Client: The target is a DUF1653-like protein domain-containing protein from Candidatus Uhrbacteria.

Target sequence: MAPDLIQPGGTYQHYKGNVYKVIGVGKMEATQEDVVVYQGADHGSPIWVRSLAEFFSDVEWEGKTVPRYKFLSF

Starting antibody Fv, with heavy (HC) and light (LC) chains each numbered sequentially: VH: EVQLVESGGGLVKPGGSLRLSCAASGFTGSLIVLSWVRQTPEKRLEWVATIIWSRAQTYFPDSVQGRFTISRDNAKNSLYLQMNSLRAEDTAVYYCARSALLGFVFNMDSWGQGTTVTVSS VL: DIVMTQTPLSLSVTPGQPASISCKSSQSLSAPNLGNLLNWYLQKPGQSPQLLIYLASNRFSGVPDRFSGSGSGTDFTLKISRVEAEDVGVYYCLQKLQPPYTFGGGTKVEIK

Co-folded model of the target and the binder:
């Protein structure tokens, strides 16, 4: 998979273990920043919005640098 | 208005090293994906390197893998290409490029003016 | 690696006449839910490349509507409906399906 794309409808894993489906991408109206729109698999999960830069970021987790979100599958 | 200005090109002997810089200014959006692309004397375009902001991941074609590294300094809005073990076939104009998200894919939509690297005895 | 083949190598066009450039890939550039990952660039004399078309058929912001991209799978075409003097330069296709990202060899367009 090319590293510089977002898979629409794809399933991603947050570094804490929870799994989310990417609904799409959008723009924050006020700032015009690109955002990723996603939702957890659990019943009643809210729709989340996160900046594109943060979605593609790494984090420090349990002493290691890991991706914030990792593509799993469709 | 995004501006990308490359520097650091020059003449170098085979086996030598150069470090290219790309200064980025005028941004209203995020610098998430940055790349280097080179243009040979025969006018062929070749992708050389990509770095994704805030990831430890960099990407290279086999032709430069292990010889080139790419990095960025977020405080200075600068992108760097370290080129080692240079060969005659690395002679090219080197462009840095920023990619914007268009659809679901980052596409190089802003290119600098280029800096010339010549590898010759 | 995906090989990108452009034809013709050069094209001499009377002003106001159409031009057509072909780009063929050694494997399909179609990706599920993403379309065809093929871009077109123009490099005008003395300038760096500029994006014209992304995802095979979408005009980038500010690109005149006389430029159109079409095709799917392995066969792609860039058309200029009426060539103008400012359209002179070298046109390149680029596949973005997978690294290494590869360009076509270029098509030089000149005014006759």
């Amino acid at each position: 998979m090319a590293p510089d794309l977002i898979q629409p409808g794809g399933t991603y894993q947050h570094y804490k273990g929870n799994v989310y489906k990417v609904i799409g991408v959008g723009k924050m109206e006020a700032t015009q920043e690109d955002v990723v729109v996603y939702q957890g698999a659990d019943h009643g999960s809210p729709i989340w919005v996160r900046s594109l830069a943060e979605f593609f970021s790494d984090v420090e987790w349990e002493g290691k640098t890991v991706p914030r979100y990792k593509f799993l599958s469709f | 208005e995004v501006q990308l200005v490359e520097s650091g090109g020059g003449l170098v002997k085979p086996g030598g090293s150069l470090r290219l810089s790309c200064a980025a200014s005028g941004f209203t959006g995020s610098l998430i994906v940055l790349s280097w692309v080179r243009q040979t004397p025969e006018k062929r375009l070749e992708w050389v390197a990509t770095i994704i902001w805030s990831r430890a991941q960099t990407y290279f074609p086999d032709s430069v893998q292990g010889r080139f590294t790419i990095s960025r300094d977020n405080a200075k809005n600068s992108l760097y290409l370290q080129m080692n073990s240079l060969r005659a076939e690395d002679t090219a104009v080197y462009y840095c490029a920023r990619s914007a998200l268009l659809g679901f894919v980052f596409n190089m939509d802003s290119w600098g003016q280029g800096t010339t690297v010549t590898v010759s005895s | 690696d995906i090989v990108m083949t452009q034809t013709p190598l050069s094209l001499s066009v009377t002003p106001g006449q159409p031009a057509s450039i072909s780009c063929k890939s050694s494997q399909s550039l179609s990706a599920p839910n993403l379309g065809n990952l093929l871009n077109w660039y123009l490099q005008k004399p003395g300038q760096s490349p500029q994006l014209l078309i992304y995802l095979a058929s979408n005009r980038f912001s500010g690109v005149p509507d006389r430029f159109s991209g079409s095709g799917s799978g392995t066969d792609f075409t860039l058309k200029i409906s009426r060539v103008e003097a400012e359209d002179v330069g070298v046109y390149y296709c680029l596949q973005k399906l997978q690294p290494p990202y590869t360009f076509g060899g270029g098509t030089k367009v000149e005014i006759k």

Consultant: Every structure and binding effect here is computed, not measured.

Client: What does LC L34F in CDR-L1 do?

Consultant: It is predicted to diminish binding. LC Leu34 rests on Leu5 and Pro8 in the target's N-terminal loop. Phenylalanine keeps both and reaches Ile6 and Gln7, but LC Tyr101 stops packing against target Asp4. The larger ring may nudge the loop out of place.

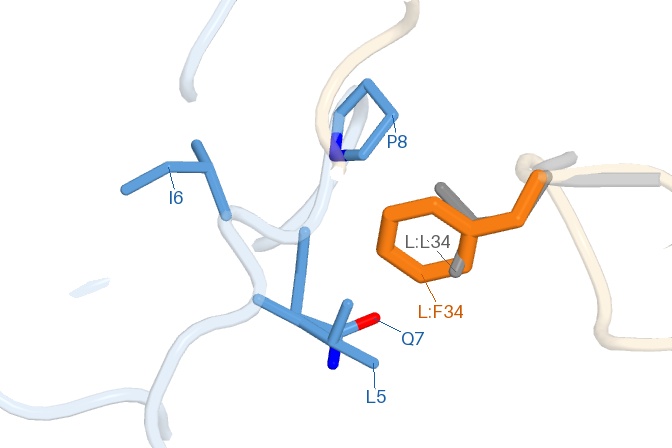
LC L34F beside target Leu5, Ile6, Gln7 and Pro8, with the old side chain gray, the new one orange and target residues blue. Only one of the repeated predictions is pictured each time, with dashes for its possible hydrogen bonds; the text counts only contacts that most of the models share.

Client: And HC R55Y together with HC L101N?

Consultant: This variant is predicted to bind far more weakly, and no reliable pose emerges. In the starting design, HC Arg55 in CDR-H2 hydrogen-bonds to the backbone of target Phe56, while HC Leu101 in CDR-H3 lies against target Ile6, Val25 and Leu52. Polar asparagine would seem ill suited to that greasy patch, but either mutation could be responsible.

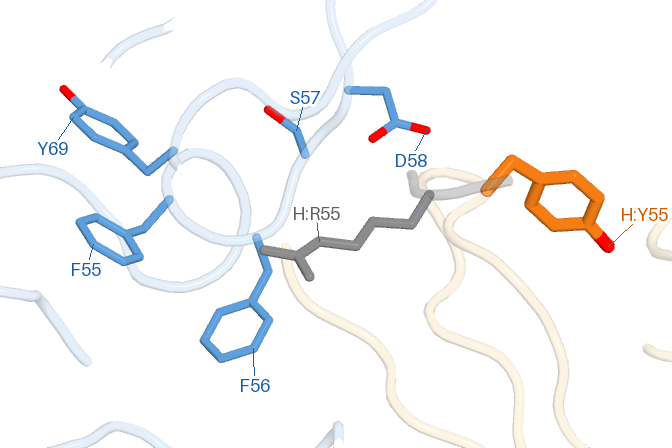
HC R55Y laid onto the earlier design's pose, with target Phe56, Ser57 and Asp58.

Client: How does LC N33R fare?

Consultant: It is expected to enhance affinity. LC Asn33 in CDR-L1 touches only target Pro8, whereas arginine also reaches Phe74 at the target's C-terminus. Its long side chain can lie against an aromatic ring, which plausibly explains the gain. This variant becomes the running best, and N33R is carried forward.

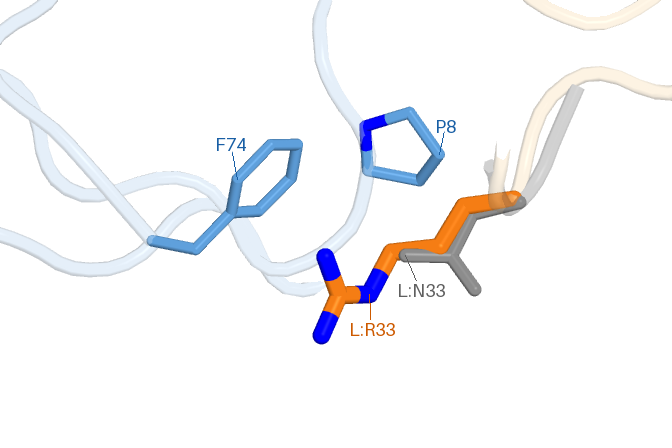
LC N33R with target Pro8 and Phe74.

Client: What about HC Y59R with HC F104W?

Consultant: The pair comes out far behind the running best in the prediction. HC Arg59 still meets target Pro3, as tyrosine did. In CDR-H3, HC Trp104 keeps phenylalanine's contacts with target Pro8, Gly24 and Val25, but loses both the packing and the backbone hydrogen bond with Ile6. HC Phe106 also loses its backbone bond to target Asp4. Tryptophan may be too bulky, though its effect isn't isolated.

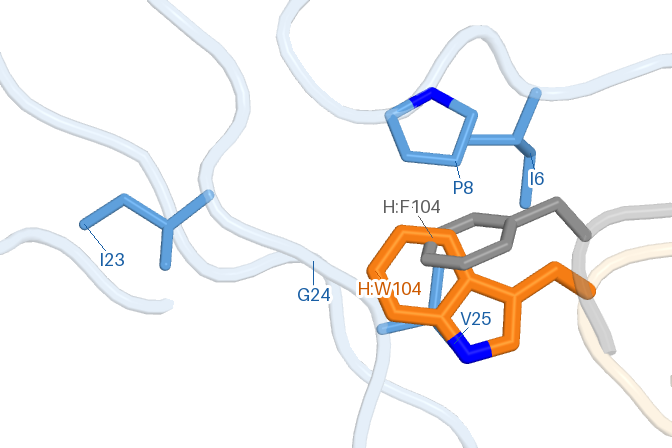
HC F104W with target Ile6, Pro8, Gly24 and Val25.

Client: What happens with LC Q98R in CDR-L3?

Consultant: It is expected to reduce affinity sharply. Glutamine and arginine both merely graze target Ala2, so the local contacts don't explain it. Farther off, HC Ile32 and HC Ile52 both let go of target Phe56.

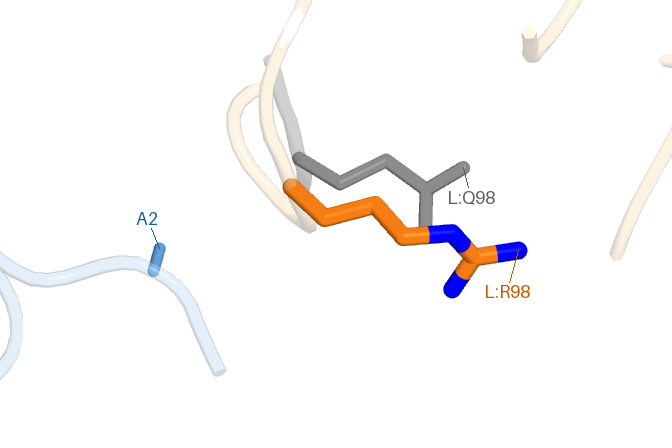
LC Q98R near target Ala2.

Client: Suppose HC I52F is combined with HC R55Y.

Consultant: Together they are predicted to diminish binding greatly. HC Ile52 in CDR-H2 spans target Pro3 and Phe56; phenylalanine keeps Pro3 but trades Phe56 for Asp4. In the running best, HC Arg55 hydrogen-bonds to the backbones of target Phe56 and Tyr69. Tyrosine gives those up, instead making a backbone hydrogen bond with Asp58 and leaning on Pro67. Both mutations abandon Phe56, a likely cost.

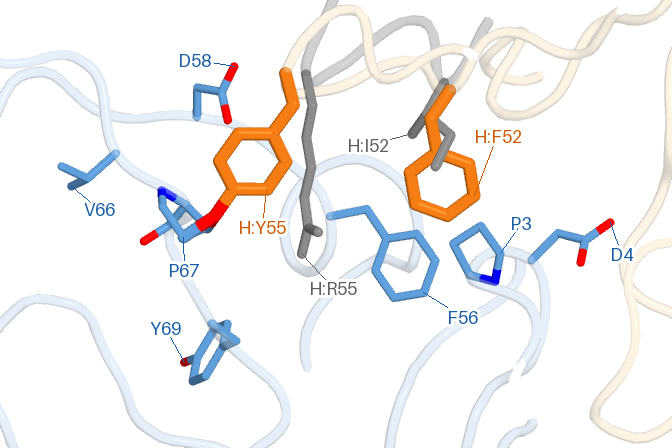
HC R55Y and HC I52F with target Pro3, Asp4, Phe56, Asp58, Pro67 and Tyr69.

Client: How about LC L37Y?

Consultant: That variant is predicted to bind much more weakly. LC Leu37 in CDR-L1 only brushes target Leu5, and tyrosine finds no lasting contact. HC Phe104 stops packing on target Ile6, and HC Ile32 and HC Ile52 leave Phe56. Perhaps the leucine supports neighbouring binder loops in a way the larger ring cannot.

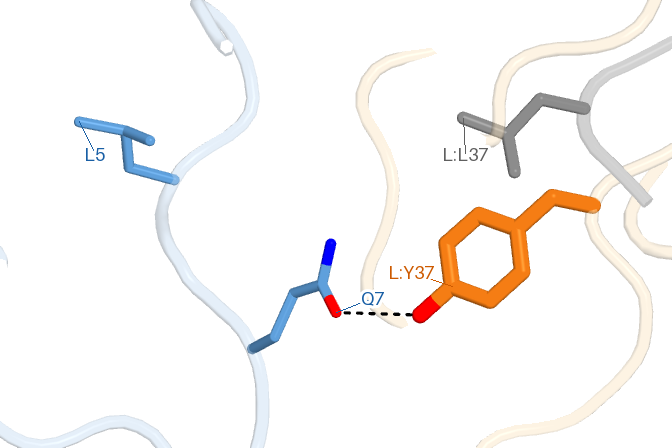
LC L37Y near target Leu5 and Gln7.

Client: And LC L34M plus LC Y101V?

Consultant: In the prediction, they come out far behind. LC Met34 preserves leucine's contacts with target Leu5 and Pro8. LC Tyr101 in CDR-L3 packs against target Ala2 and Asp4 and hydrogen-bonds to Asp4, all of which the short, nonpolar valine loses. That makes Y101V the likelier culprit, without clearing L34M.

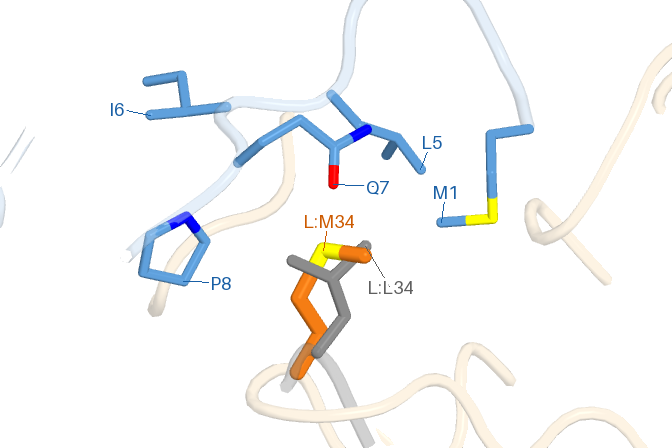
LC L34M with target Leu5 and Pro8.

Client: Does LC L97N make a difference?

Consultant: Predicted binding is essentially unchanged. LC Leu97 in CDR-L3 makes a backbone-to-backbone hydrogen bond with target Ala2, while asparagine only skims that residue. Apparently neither the bond nor the leucine side chain matters much. The running best keeps leucine.

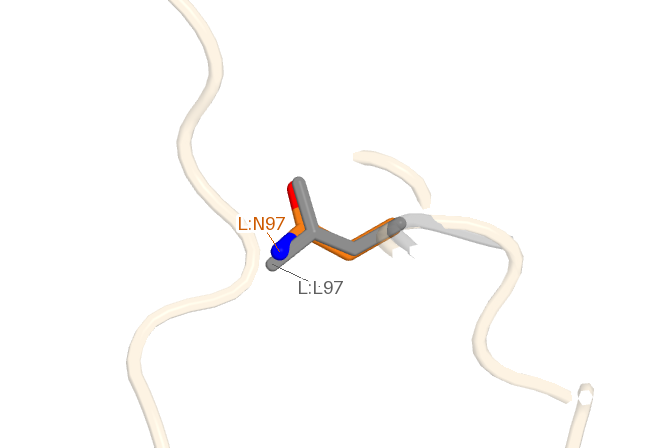
LC L97N, with no target residue close enough to be drawn.

Client: What comes of HC R55G with LC Y101F?

Consultant: They are expected to reduce affinity substantially. Glycine loses HC Arg55's hydrogen bonds and packing, leaving a faint touch on target Asp58. LC Phe101 still meets target Ala2 but lacks the hydroxyl that bonded to Asp4. The pose shifts, and HC Ser54 loses its hold on target Phe56, Ser57 and Asp58. Polar anchors vanish on both chains, so the blame can't be apportioned.

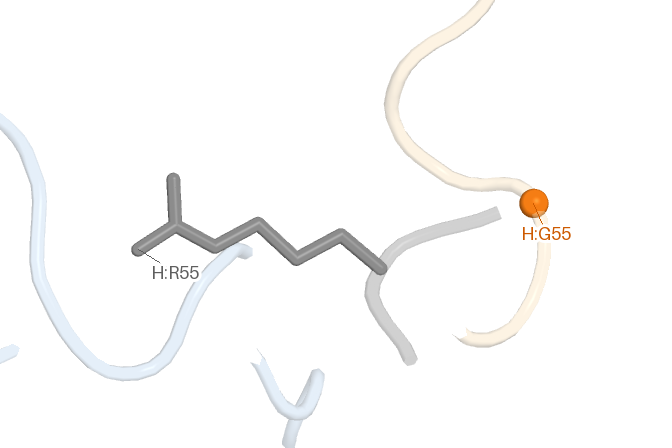
HC R55G, with the old binder laid onto the new pose and no target residue close enough to be drawn.

Client: What about HC F104L alone?

Consultant: It is predicted to diminish binding severely. Leucine retains the backbone bond to target Ile6 and touches Pro8 and Val25, but no longer packs against Ile6 or Gly24. HC Phe106's backbone bond to target Asp4 disappears too. Hydrophobicity alone seems insufficient: a flat ring probably fits better over glycine, which leaves the strand's backbone exposed.

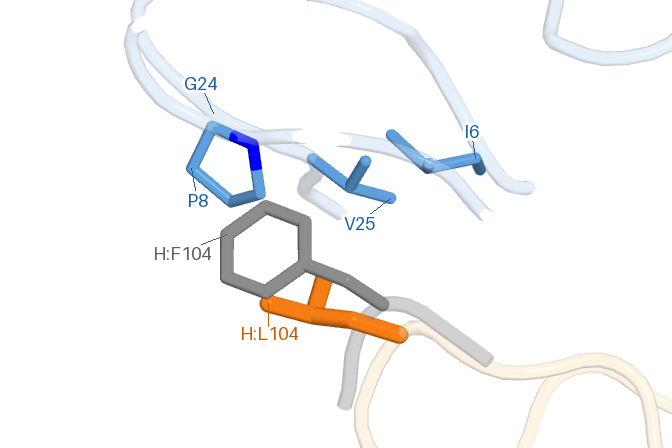
HC F104L with target Ile6, Pro8, Gly24 and Val25.

Client: And HC F106M in CDR-H3?

Consultant: The variant is predicted to bind more weakly. HC Phe106 links two parts of the target, bonding to the backbone of Asp4 while packing against Asp4 and the helix residues Leu52 and Phe56. Methionine keeps only the Asp4 packing, suggesting that a slim, flexible chain can't fill the ring's space.

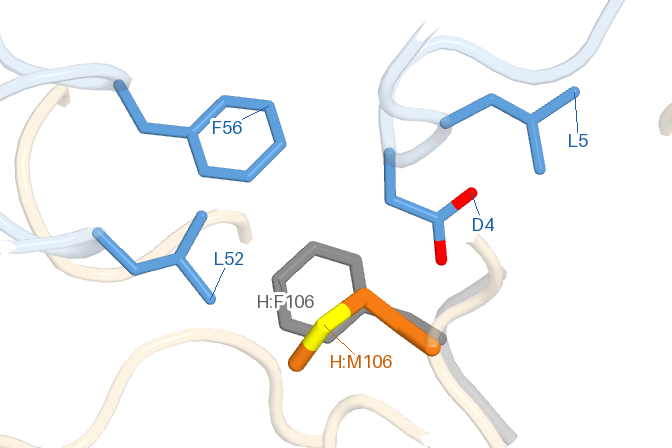
HC F106M with target Asp4, Leu5, Leu52 and Phe56.

Client: Where does LC Y101E land?

Consultant: It comes out far behind in the prediction, with no trustworthy pose to inspect. The mutation removes tyrosine's ring and its hydrogen-bond donor for target Asp4. It would also put a negative charge near that aspartate, so repulsion is a reasonable inference.

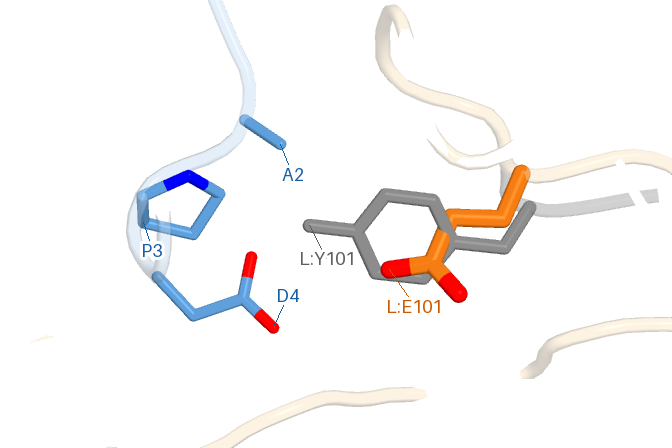
LC Y101E with target Ala2, Pro3 and Asp4.

Client: What is the effect of HC I32R in CDR-H1?

Consultant: It is expected to reduce affinity by a wide margin. HC Ile32 sits on the target helix at Leu52, Ala53 and Phe56, whereas arginine settles on nothing. HC Ile52 also parts from target Pro3 and Phe56. This nonpolar face presumably suits a compact hydrophobic residue better than a long, charged one.

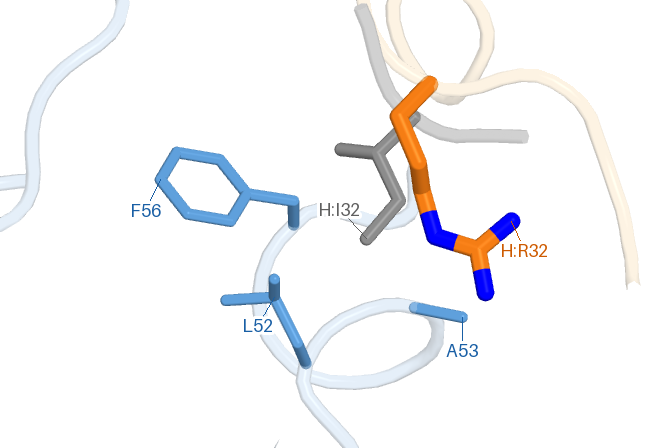
HC I32R with target Leu52, Ala53 and Phe56.

Client: How does HC F106W compare with the running best?

Consultant: It is predicted to bind far more weakly. Tryptophan still packs against target Asp4 and Leu52 and hydrogen-bonds to Asp4's backbone, but the backbone-to-backbone pairing and the Phe56 contact are gone. HC Ile32 loses target Phe56 as well. Taken with methionine, this suggests a space closely fitted to phenylalanine.

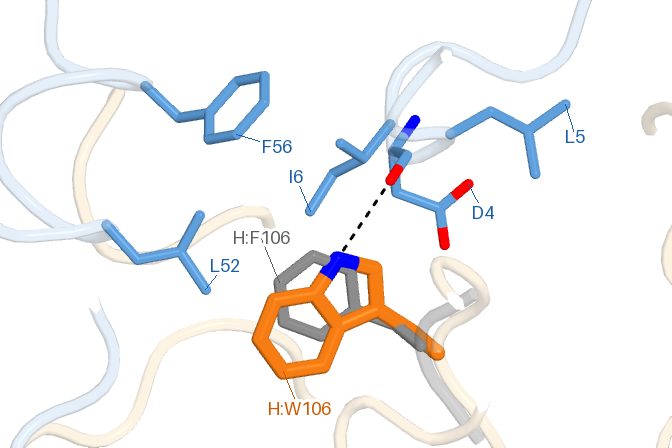
HC F106W with target Asp4, Leu52 and Phe56.

Client: What about HC Y59P with LC L34D?

Consultant: That combination is predicted to diminish binding heavily. HC Pro59 loses tyrosine's contact with target Pro3, and LC Asp34 loses leucine's with target Leu5 and Pro8. The binder shifts, and HC Arg55's bond to target Phe56 breaks. Proline may distort CDR-H2, and aspartate is a poor partner for nonpolar residues; either could account for it.

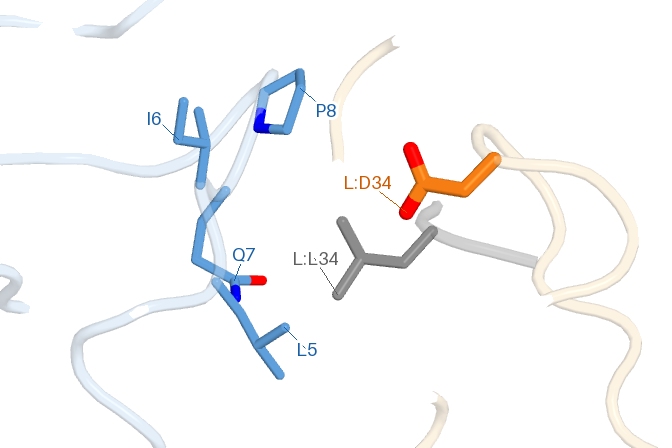
LC L34D with target Leu5, Ile6, Gln7 and Pro8.

Client: And HC S54T with HC F104Y?

Consultant: These are predicted to boost binding, and the variant becomes the running best. In CDR-H2, HC Thr54 keeps serine's hydrogen bonds to the backbones of target Phe56 and Asp58 and its packing on Ser57. It also gains target Ala53, plausibly through its extra methyl group. HC Tyr104 preserves all of phenylalanine's contacts, including the backbone bond to target Ile6. Neither mutation appears alone, so the credit can't be assigned.

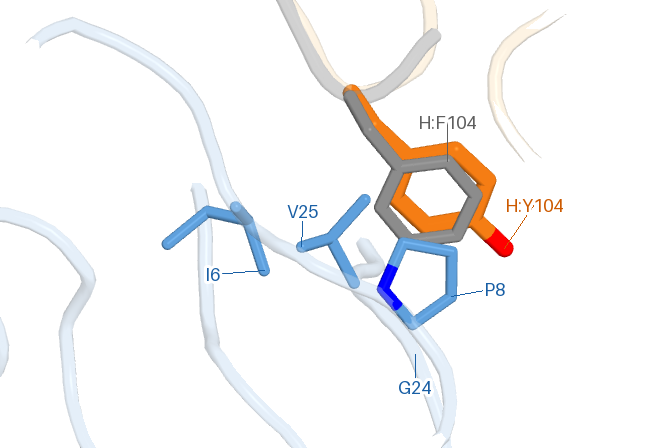
HC F104Y with target Ile6, Pro8, Gly24 and Val25.

Client: What does HC R55I with LC Y101F give?

Consultant: The pair is expected to reduce affinity greatly, and its pose is too uncertain to interpret. Isoleucine's side chain cannot supply HC Arg55's hydrogen bonds to target Phe56 and Tyr69, nor can phenylalanine's supply LC Tyr101's to target Asp4. Losing these donors probably matters, though their separate costs are unknown.

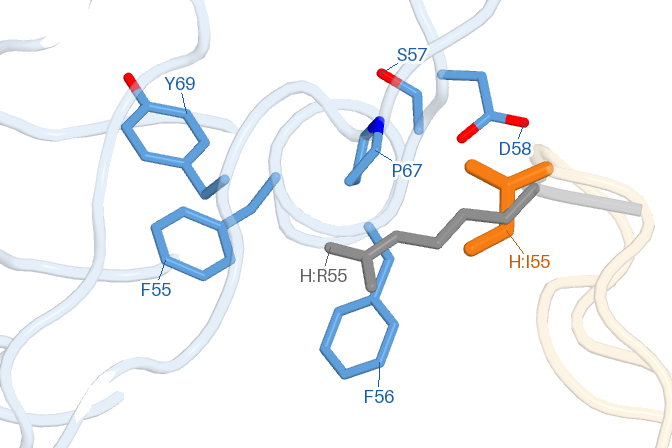
HC R55I laid onto the earlier design's pose, with target Phe56, Ser57, Asp58 and Tyr69.

Client: Which design is best overall?

Consultant: The one carrying LC N33R, HC S54T and HC F104Y. It is predicted to bind far more tightly than the starting design, with a confidently modelled interface.

Final sequence: VH: EVQLVESGGGLVKPGGSLRLSCAASGFTGSLIVLSWVRQTPEKRLEWVATIIWTRAQTYFPDSVQGRFTISRDNAKNSLYLQMNSLRAEDTAVYYCARSALLGYVFNMDSWGQGTTVTVSS VL: DIVMTQTPLSLSVTPGQPASISCKSSQSLSAPRLGNLLNWYLQKPGQSPQLLIYLASNRFSGVPDRFSGSGSGTDFTLKISRVEAEDVGVYYCLQKLQPPYTFGGGTKVEIK

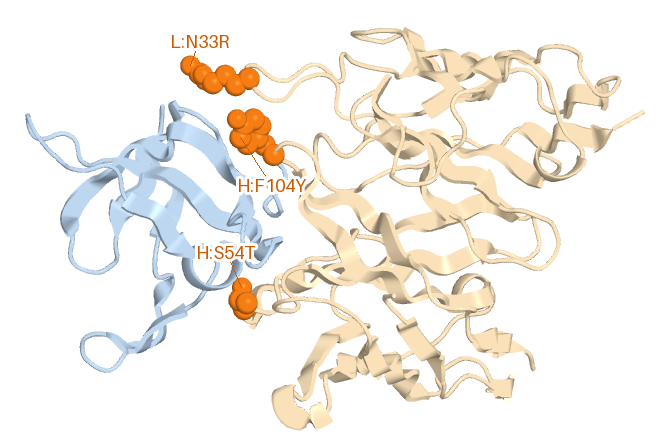
The whole final complex, with the target pale blue, the binder pale orange and side chains that differ from the start as orange spheres.

Client: So what does this target want from a binder?

Consultant: The predictions favor holding its N-terminal loop and its helix together. CDR-H3 pairs with the backbone of target Asp4 and Ile6, and does best with phenylalanine at HC 106 and a single aromatic ring, tyrosine or phenylalanine, at HC 104. Target Asp4 takes a salt bridge from LC Lys96 and hydrogen bonds from LC Tyr101 and HC Tyr59.

The nonpolar surfaces are covered by aliphatic side chains: HC Ile32, Ile52 and Leu101 around the helix, and LC Leu34 on target Leu5 and Pro8. At the helix's end, the favored design uses HC Thr54 and Arg55 to hydrogen-bond to the target backbone, although their support comes from paired mutations. Arginine at LC 33 extends the interface to target Phe74.

The predictions argue against resizing the CDR-H3 rings substantially, putting charge on the helix's nonpolar face, or placing an acid near target Asp4. They also discourage tyrosine at LC 37 and arginine at LC 98, even though those positions scarcely meet the target.